Student: Which surface does the binder cover?

Tutor: It lies across several strands and neighbouring loops of a MazF family toxin from Lentilactobacillus kisonensis, where hydrophobic patches sit among basic side chains. Every structure and outcome here comes from computation, and no binding has been measured.

Student: These are the sequences.

Target: MMDTNDVLVAFIAYKEKTGGKTRPVLLISKRGRQLSVFRITSKYQSKSPRIQKAYCHIVDWQQANLRKPSWIDVGQTITINSEKIKVVKIGTLSDADVFRLSEFIEKHRLEAK

Starting binder, our first parent sequence: QINVAKLVKRLKKSGLSKEELKAYVSKQSEDTKIALIFYLFGESDDDENSPDAVLGRAGGNFAAAFDKLIDRVADSLAQ

Predicted starting complex, target first:
Amino acid sequence: MMDTNDVLVAFIAYKEKTGGKTRPVLLISKRGRQLSVFRITSKYQSKSPRIQKAYCHIVDWQQANLRKPSWIDVGQTITINSEKIKVVKIGTLSDADVFRLSEFIEKHRLEAK
Amino acid sequence: QINVAKLVKRLKKSGLSKEELKAYVSKQSEDTKIALIFYLFGESDDDENSPDAVLGRAGGNFAAAFDKLIDRVADSLAQ
């Protein structure tokens, strides 16, 4: 069962060859088979400062069962169909990280205006 | 919820051959297989798969997608 603030792994099969890729995502909301997510990435340092402004640090990434220091990209909300893209729950944000994310989103939205 | 790190530790210490590990992993649920792939190989940094396009569109056949990756999982566990 999946709930808001769960850390999921999305498996995306290649369209035209054997194989696929995995992407960690944060569940924001679920409506039936539609999942609204933020992407999670470990690739912070290589991004431009403009992109980094939308990346919220996951301080307790080990508690969330992530392998590396990771960030939530709040600049894009992505909708996926769970019938088409297989997702697996691997963890949940700590309560402290849920609070940090909420504050980060509010700040990010104010700065974008 | 799957504790993949603990499973990987057990399998790497098992002494099982690659063929035995592949058989074991092939019998696991899709969820366990996907979690193993992510744990061992991580997220892709490949630019050909922009986040919006890839996550927003379903593609391919899941069963076919696992064929090559499960062999790689078994290789990684057998080292």

How does E43D/L55F/L69V fare in this binder?

Tutor: It performs about the same in silico, so the parent sequence stays. In a binder loop, the shorter D43 loses hydrogen bonds to target T41 and S42. On helix 4, F55 adds target I12 and R23 to its contacts, while V69 on helix 5 leaves target F11. Gains and losses may cancel.

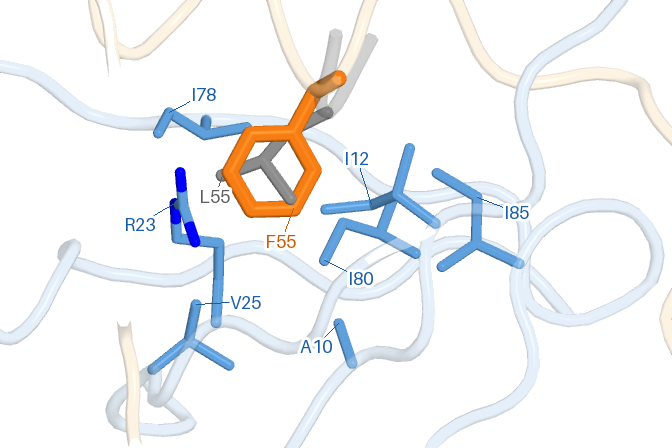
L55F near target I12, R23, I78 and I80, with the old side chain gray, the new one orange and target residues blue. Each close-up shows one of several predicted models, with close polar atoms joined by dashes; the text follows the consensus of the predictions, so the two can differ.

Student: What about I37H/F38Y?

Tutor: This candidate outperforms in silico and becomes the parent sequence. Both changes lie on helix 3. I37 only rested against target T22, whereas H37 also hydrogen-bonds to it. Y38 keeps the ring's packing against target V9, P24, L66 and I90, and adds a hydrogen bond to the R67 backbone. Both plausibly supply polar partners without sacrificing much packing.

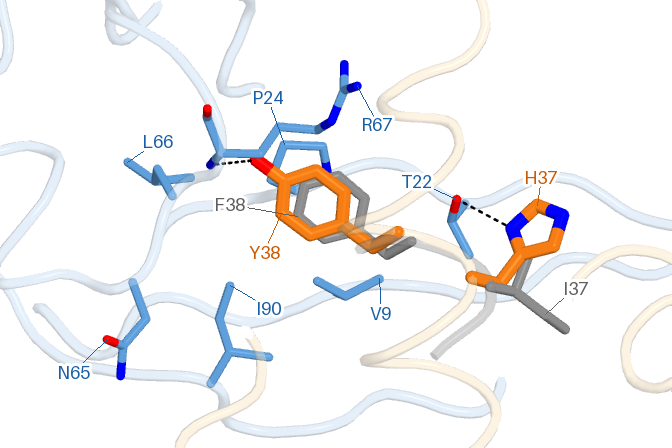
I37H and F38Y with target V9, T22, P24 and R67.

Student: And S44E/G56E/A58G?

Tutor: It ties in silico and is set aside. Loop residue 44 gives up target K21 and merely grazes R67. E56 settles against target K15, while position 58 remains marginal. Adding acids near basic residues brings no evident advantage here.

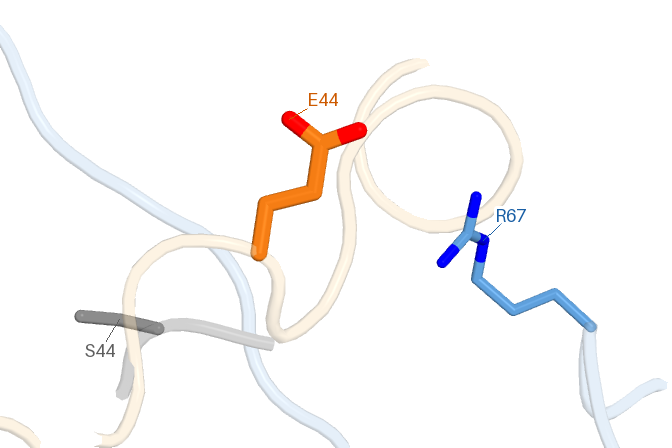
S44E near target R67, with the old binder overlaid on the new pose.

Student: How does Y38A/E43D do?

Tutor: It underperforms in silico and is dropped. Alanine retains only target V9 from the tyrosine's broad contacts, and the pose shifts. D43 keeps a hydrogen bond to target S42 and pairs with the target's K68, but leaves R23 and P24. Removing the ring probably leaves that hydrophobic patch underfilled.

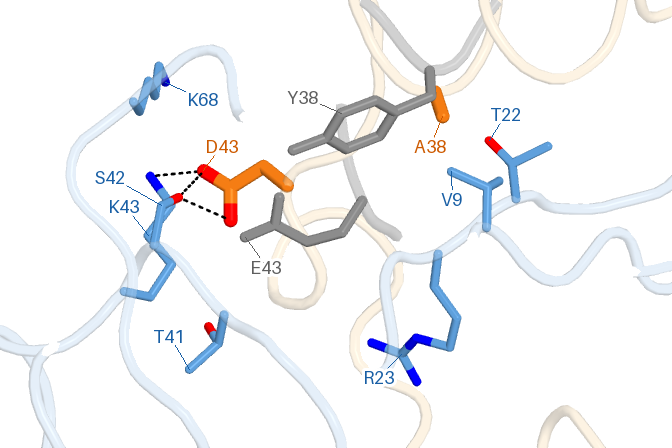
Y38A and E43D with target V9, S42, K43 and K68.

Student: What happens with F62D/F66A/L69Q?

Tutor: The parent sequence stays, as this candidate underperforms in silico. All three helix 5 residues packed against target F11, and none of their replacements does. Small or polar side chains seem poorly suited to covering that aromatic ring.

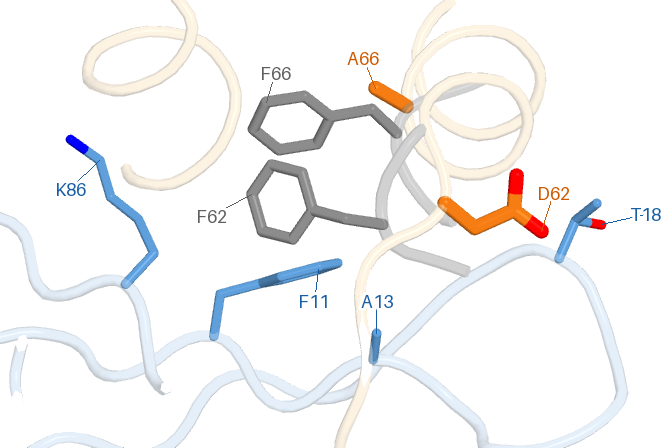
F62D and F66A with target F11, A13, T18 and K86.

Student: And S44H/F66Y/K68T?

Tutor: It underperforms in silico and is discarded. H44 loses target K21, while Y66 still meets F11. Shortening binder K68 to threonine removes its hydrogen bond to the target T18 backbone, so reach may matter there.

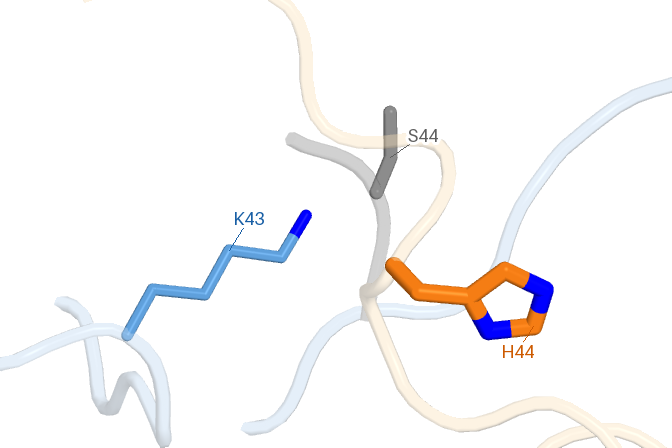
S44H near target K43, with the old binder overlaid on the new pose.

Student: What does E43K/L69V give?

Tutor: It underperforms in silico by a wide margin, so we keep the parent sequence. Binder E43 hydrogen-bonded to target S42 and lay against R23 and P24, but the lysine only brushes R23. V69 still contacts target F11. A positive charge beside target R23 and K43 is the likelier problem.

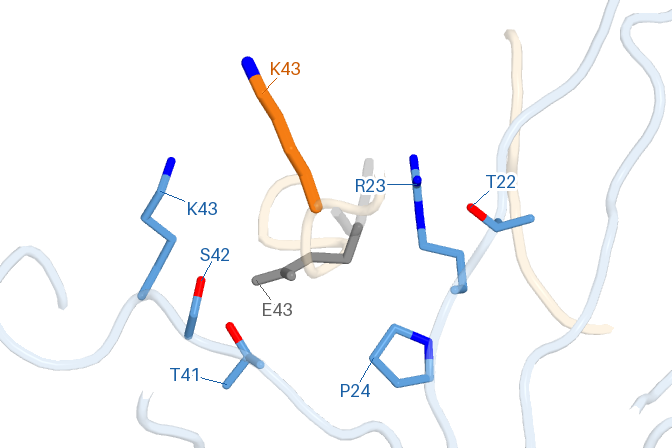
E43K with target R23, P24, S42 and K43.

Student: How about I34L/A58G?

Tutor: This one also underperforms heavily in silico and is dropped. On helix 3, L34 keeps target F11, K86 and V88 but misses V9, and G58 loses a faint contact with target K84. Isoleucine's branching may fit better, though these modest differences hardly explain so large a decline.

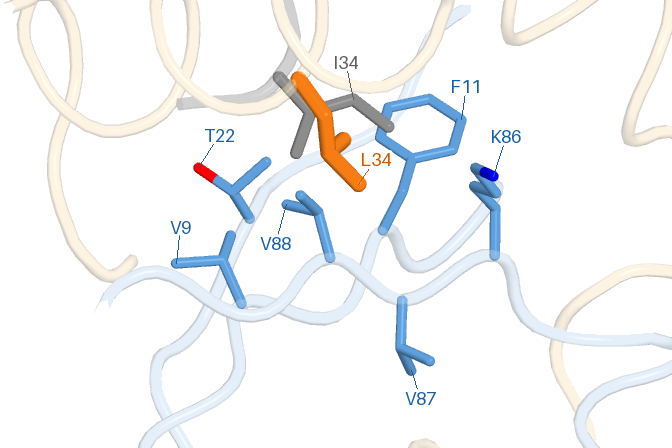
I34L with target V9, F11, K86 and V88.

Student: And Y38Q/E43P/G56K?

Tutor: In silico it underperforms severely, leaving the parent sequence in place. Q38 hydrogen-bonds to target T22 but abandons L66, R67 and I90. P43 keeps a backbone hydrogen bond to target S42 yet has no acidic group to offer, and K56 finds no stable partner. Losing both ring and acid probably weakens this region.

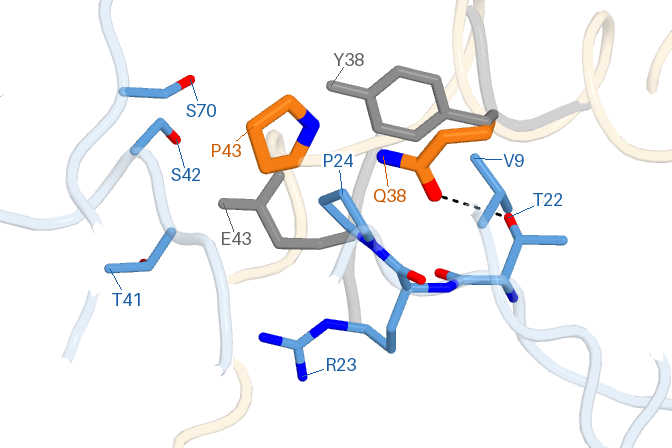
Y38Q and E43P with target V9, T22, P24 and S42.

Student: What about Y38M/E43D?

Tutor: It underperforms in silico and is not kept. Methionine covers target V9, T22 and P24, but misses L66, I90 and the R67 backbone. D43 again binds target S42 and K68 while leaving R23 and P24. A flexible hydrophobic chain seems an incomplete substitute for tyrosine, although the shorter acid may contribute.

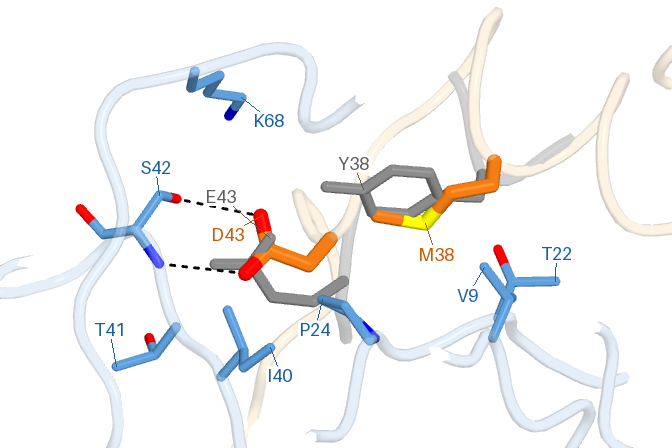
Y38M and E43D with target V9, P24, S42 and K68.

Student: How does E30D/S44E/A58G compare?

Tutor: It outperforms in silico, and all three changes carry forward. On helix 3, E30 scarcely reached target K86, whereas D30 rests against it, putting an acid beside a base. E44 loses target K21 and G58 remains peripheral. Those two changes appeared in an earlier tie, which points toward D30 without isolating it.

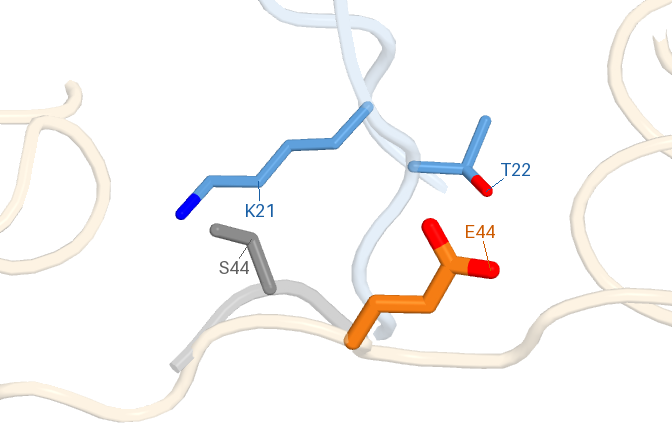
S44E with target K21 and T22.

Student: And I2D/I34L/S50A?

Tutor: That candidate underperforms in silico, so the parent sequence stands. D2 loses the isoleucine's contact with target V88 and its backbone pairing with K89. L34 again misses target V9, while position 50 has no lasting contact either way. Reduced hydrophobic coverage is a plausible cause.

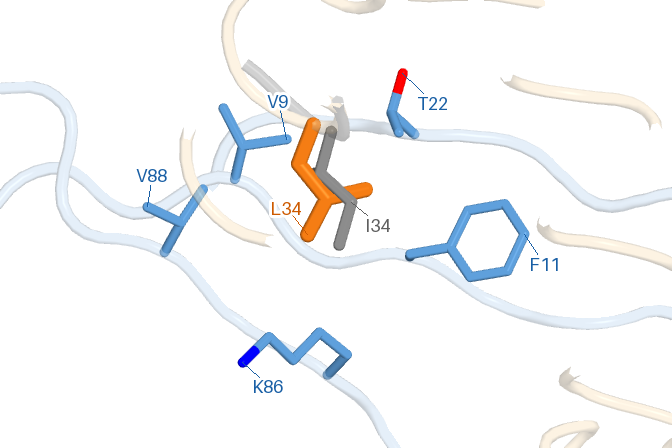
I34L with target V9, F11, T22 and V88.

Student: What comes of S14E/G56E?

Tutor: It is level with the parent sequence in silico and is not adopted. Position 14, on helix 1, engages the target in neither form, and E56 loses only the glycine's glancing contacts. Acids without partners apparently add little.

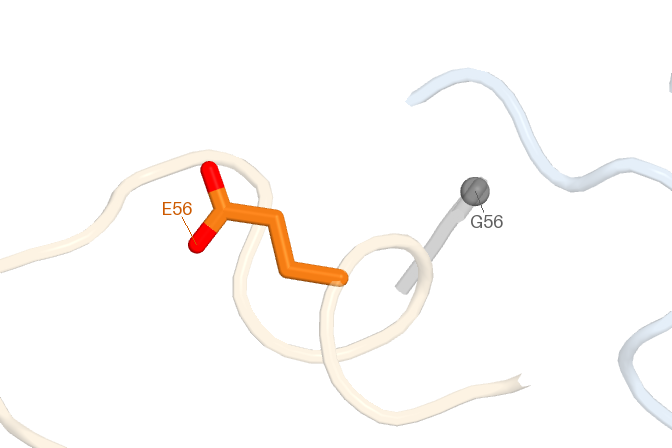
G56E with the old binder overlaid on the new pose and no target residue near enough to draw.

Student: How about N3D/F62Y/K68R?

Tutor: It outperforms in silico and takes over as the parent sequence. Y62 preserves packing against target F11 and K86, adds A13, and hydrogen-bonds to the F11 and K86 backbones. R68 stays against target T18 and G19 without the lysine's hydrogen bond, and D3 leaves target N65. The tyrosine hydroxyl is the most appealing explanation, though the changes come together.

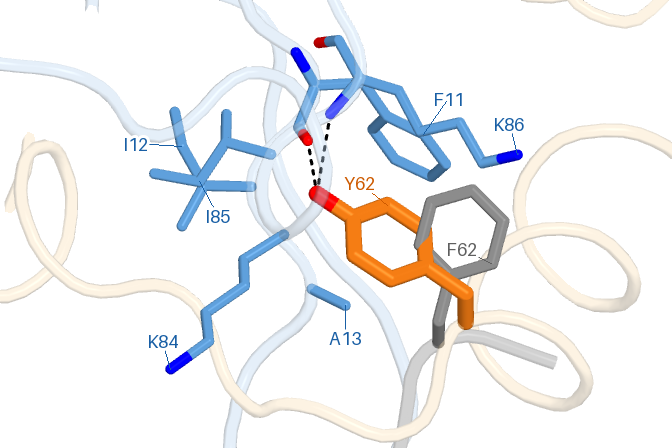
F62Y with target F11, A13 and K86.

Student: And H37I/G56K?

Tutor: It underperforms in silico and is set aside. I37 still touches target T22 but cannot make the histidine's hydrogen bond, while K56 stays marginal. Binder E43 also loses its links to target R23 and T41. This supports a polar partner for T22, although the lysine could share responsibility.

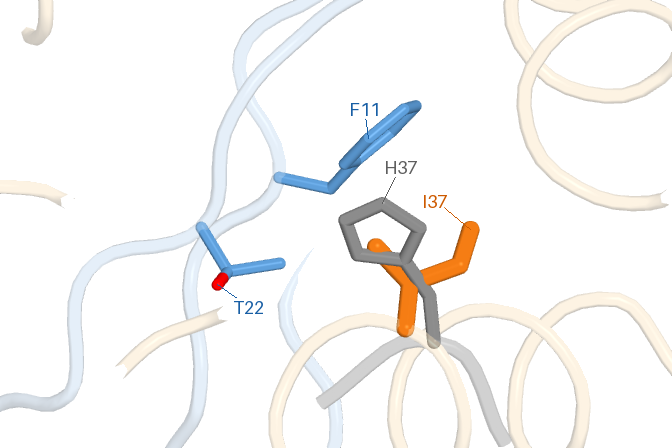
H37I with target F11 and T22.

Student: What about D52E/G59D?

Tutor: In silico it matches the parent sequence, which stays. Lengthening D52 on helix 4 loses its salt bridge to target R39 and its contact with I78. Loop residue D59 gains a salt bridge to target K15, which the glycine only grazed, so the trade may balance.

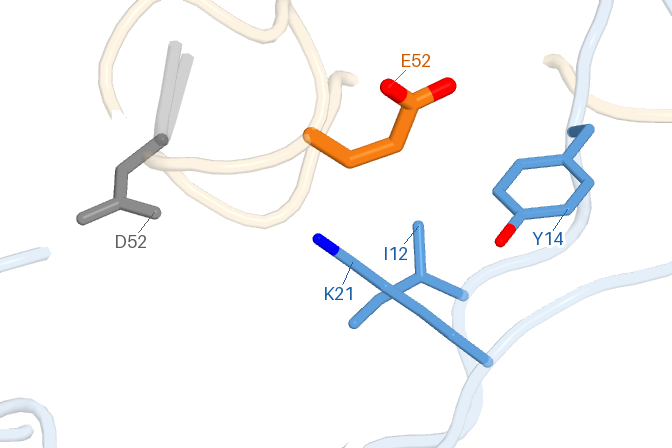
D52E with target I12, Y14 and K21, the old binder overlaid on the new pose.

Student: And Q1S/Y62F/R68K?

Tutor: This candidate underperforms in silico and is dropped. F62 still packs against target F11 and K86 but loses the hydrogen bonds to their backbones. K68 keeps the arginine's contacts with target T18 and G19, and S1 gives up only a faint touch on target K89. That again suggests the hydroxyl matters.

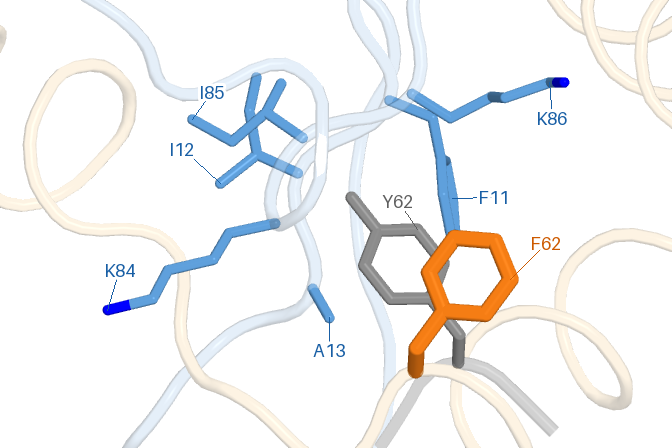
Y62F with target F11, A13 and K86.

Student: Which design is best overall?

Tutor: The one carrying N3D/E30D/I37H/F38Y/S44E/A58G/F62Y/K68R. It far outperforms the start in silico, with a confidently predicted interface.

Its sequence is: QIDVAKLVKRLKKSGLSKEELKAYVSKQSDDTKIALHYYLFGEEDDDENSPDAVLGRGGGNYAAAFDRLIDRVADSLAQ

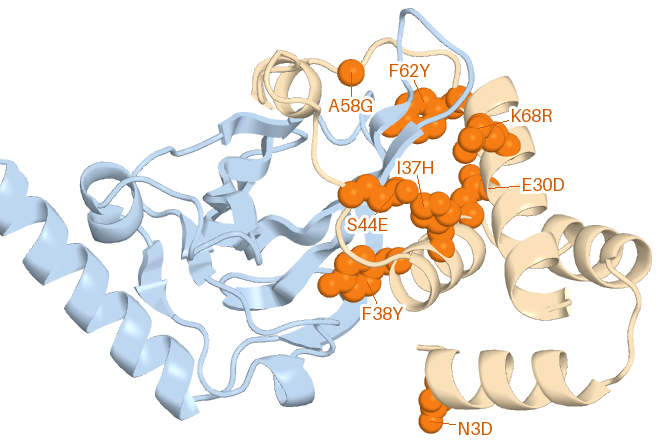
The final complex, with the target pale blue, the binder pale orange and side chains that differ from the start as orange spheres.

Student: What does this target want from a binder?

Tutor: The predictions favor hydrophobic coverage edged with hydrogen bonds. Binder I34 covers target V9, F11 and V88, while F66 and L69 also shield F11, and L55 meets I12, I78 and I80. Tyrosines at binder 38 and 62 combine ring packing with bonds to the target backbone, and H37 gives target T22 a polar partner.

Around that core, they favor acids that reach a base: binder D30 to target K86, E43 to R23, D45 to K43, D46 to K21 and D52 to R39. Binder E43 also hydrogen-bonds to target T41 and S42.

Since the changes come in groups, individual effects remain inferences. Still, the predictions argue against losing the ring at binder 38, stripping the hydrophobic residues from helix 5, placing leucine at 34, or putting lysine or proline at 43.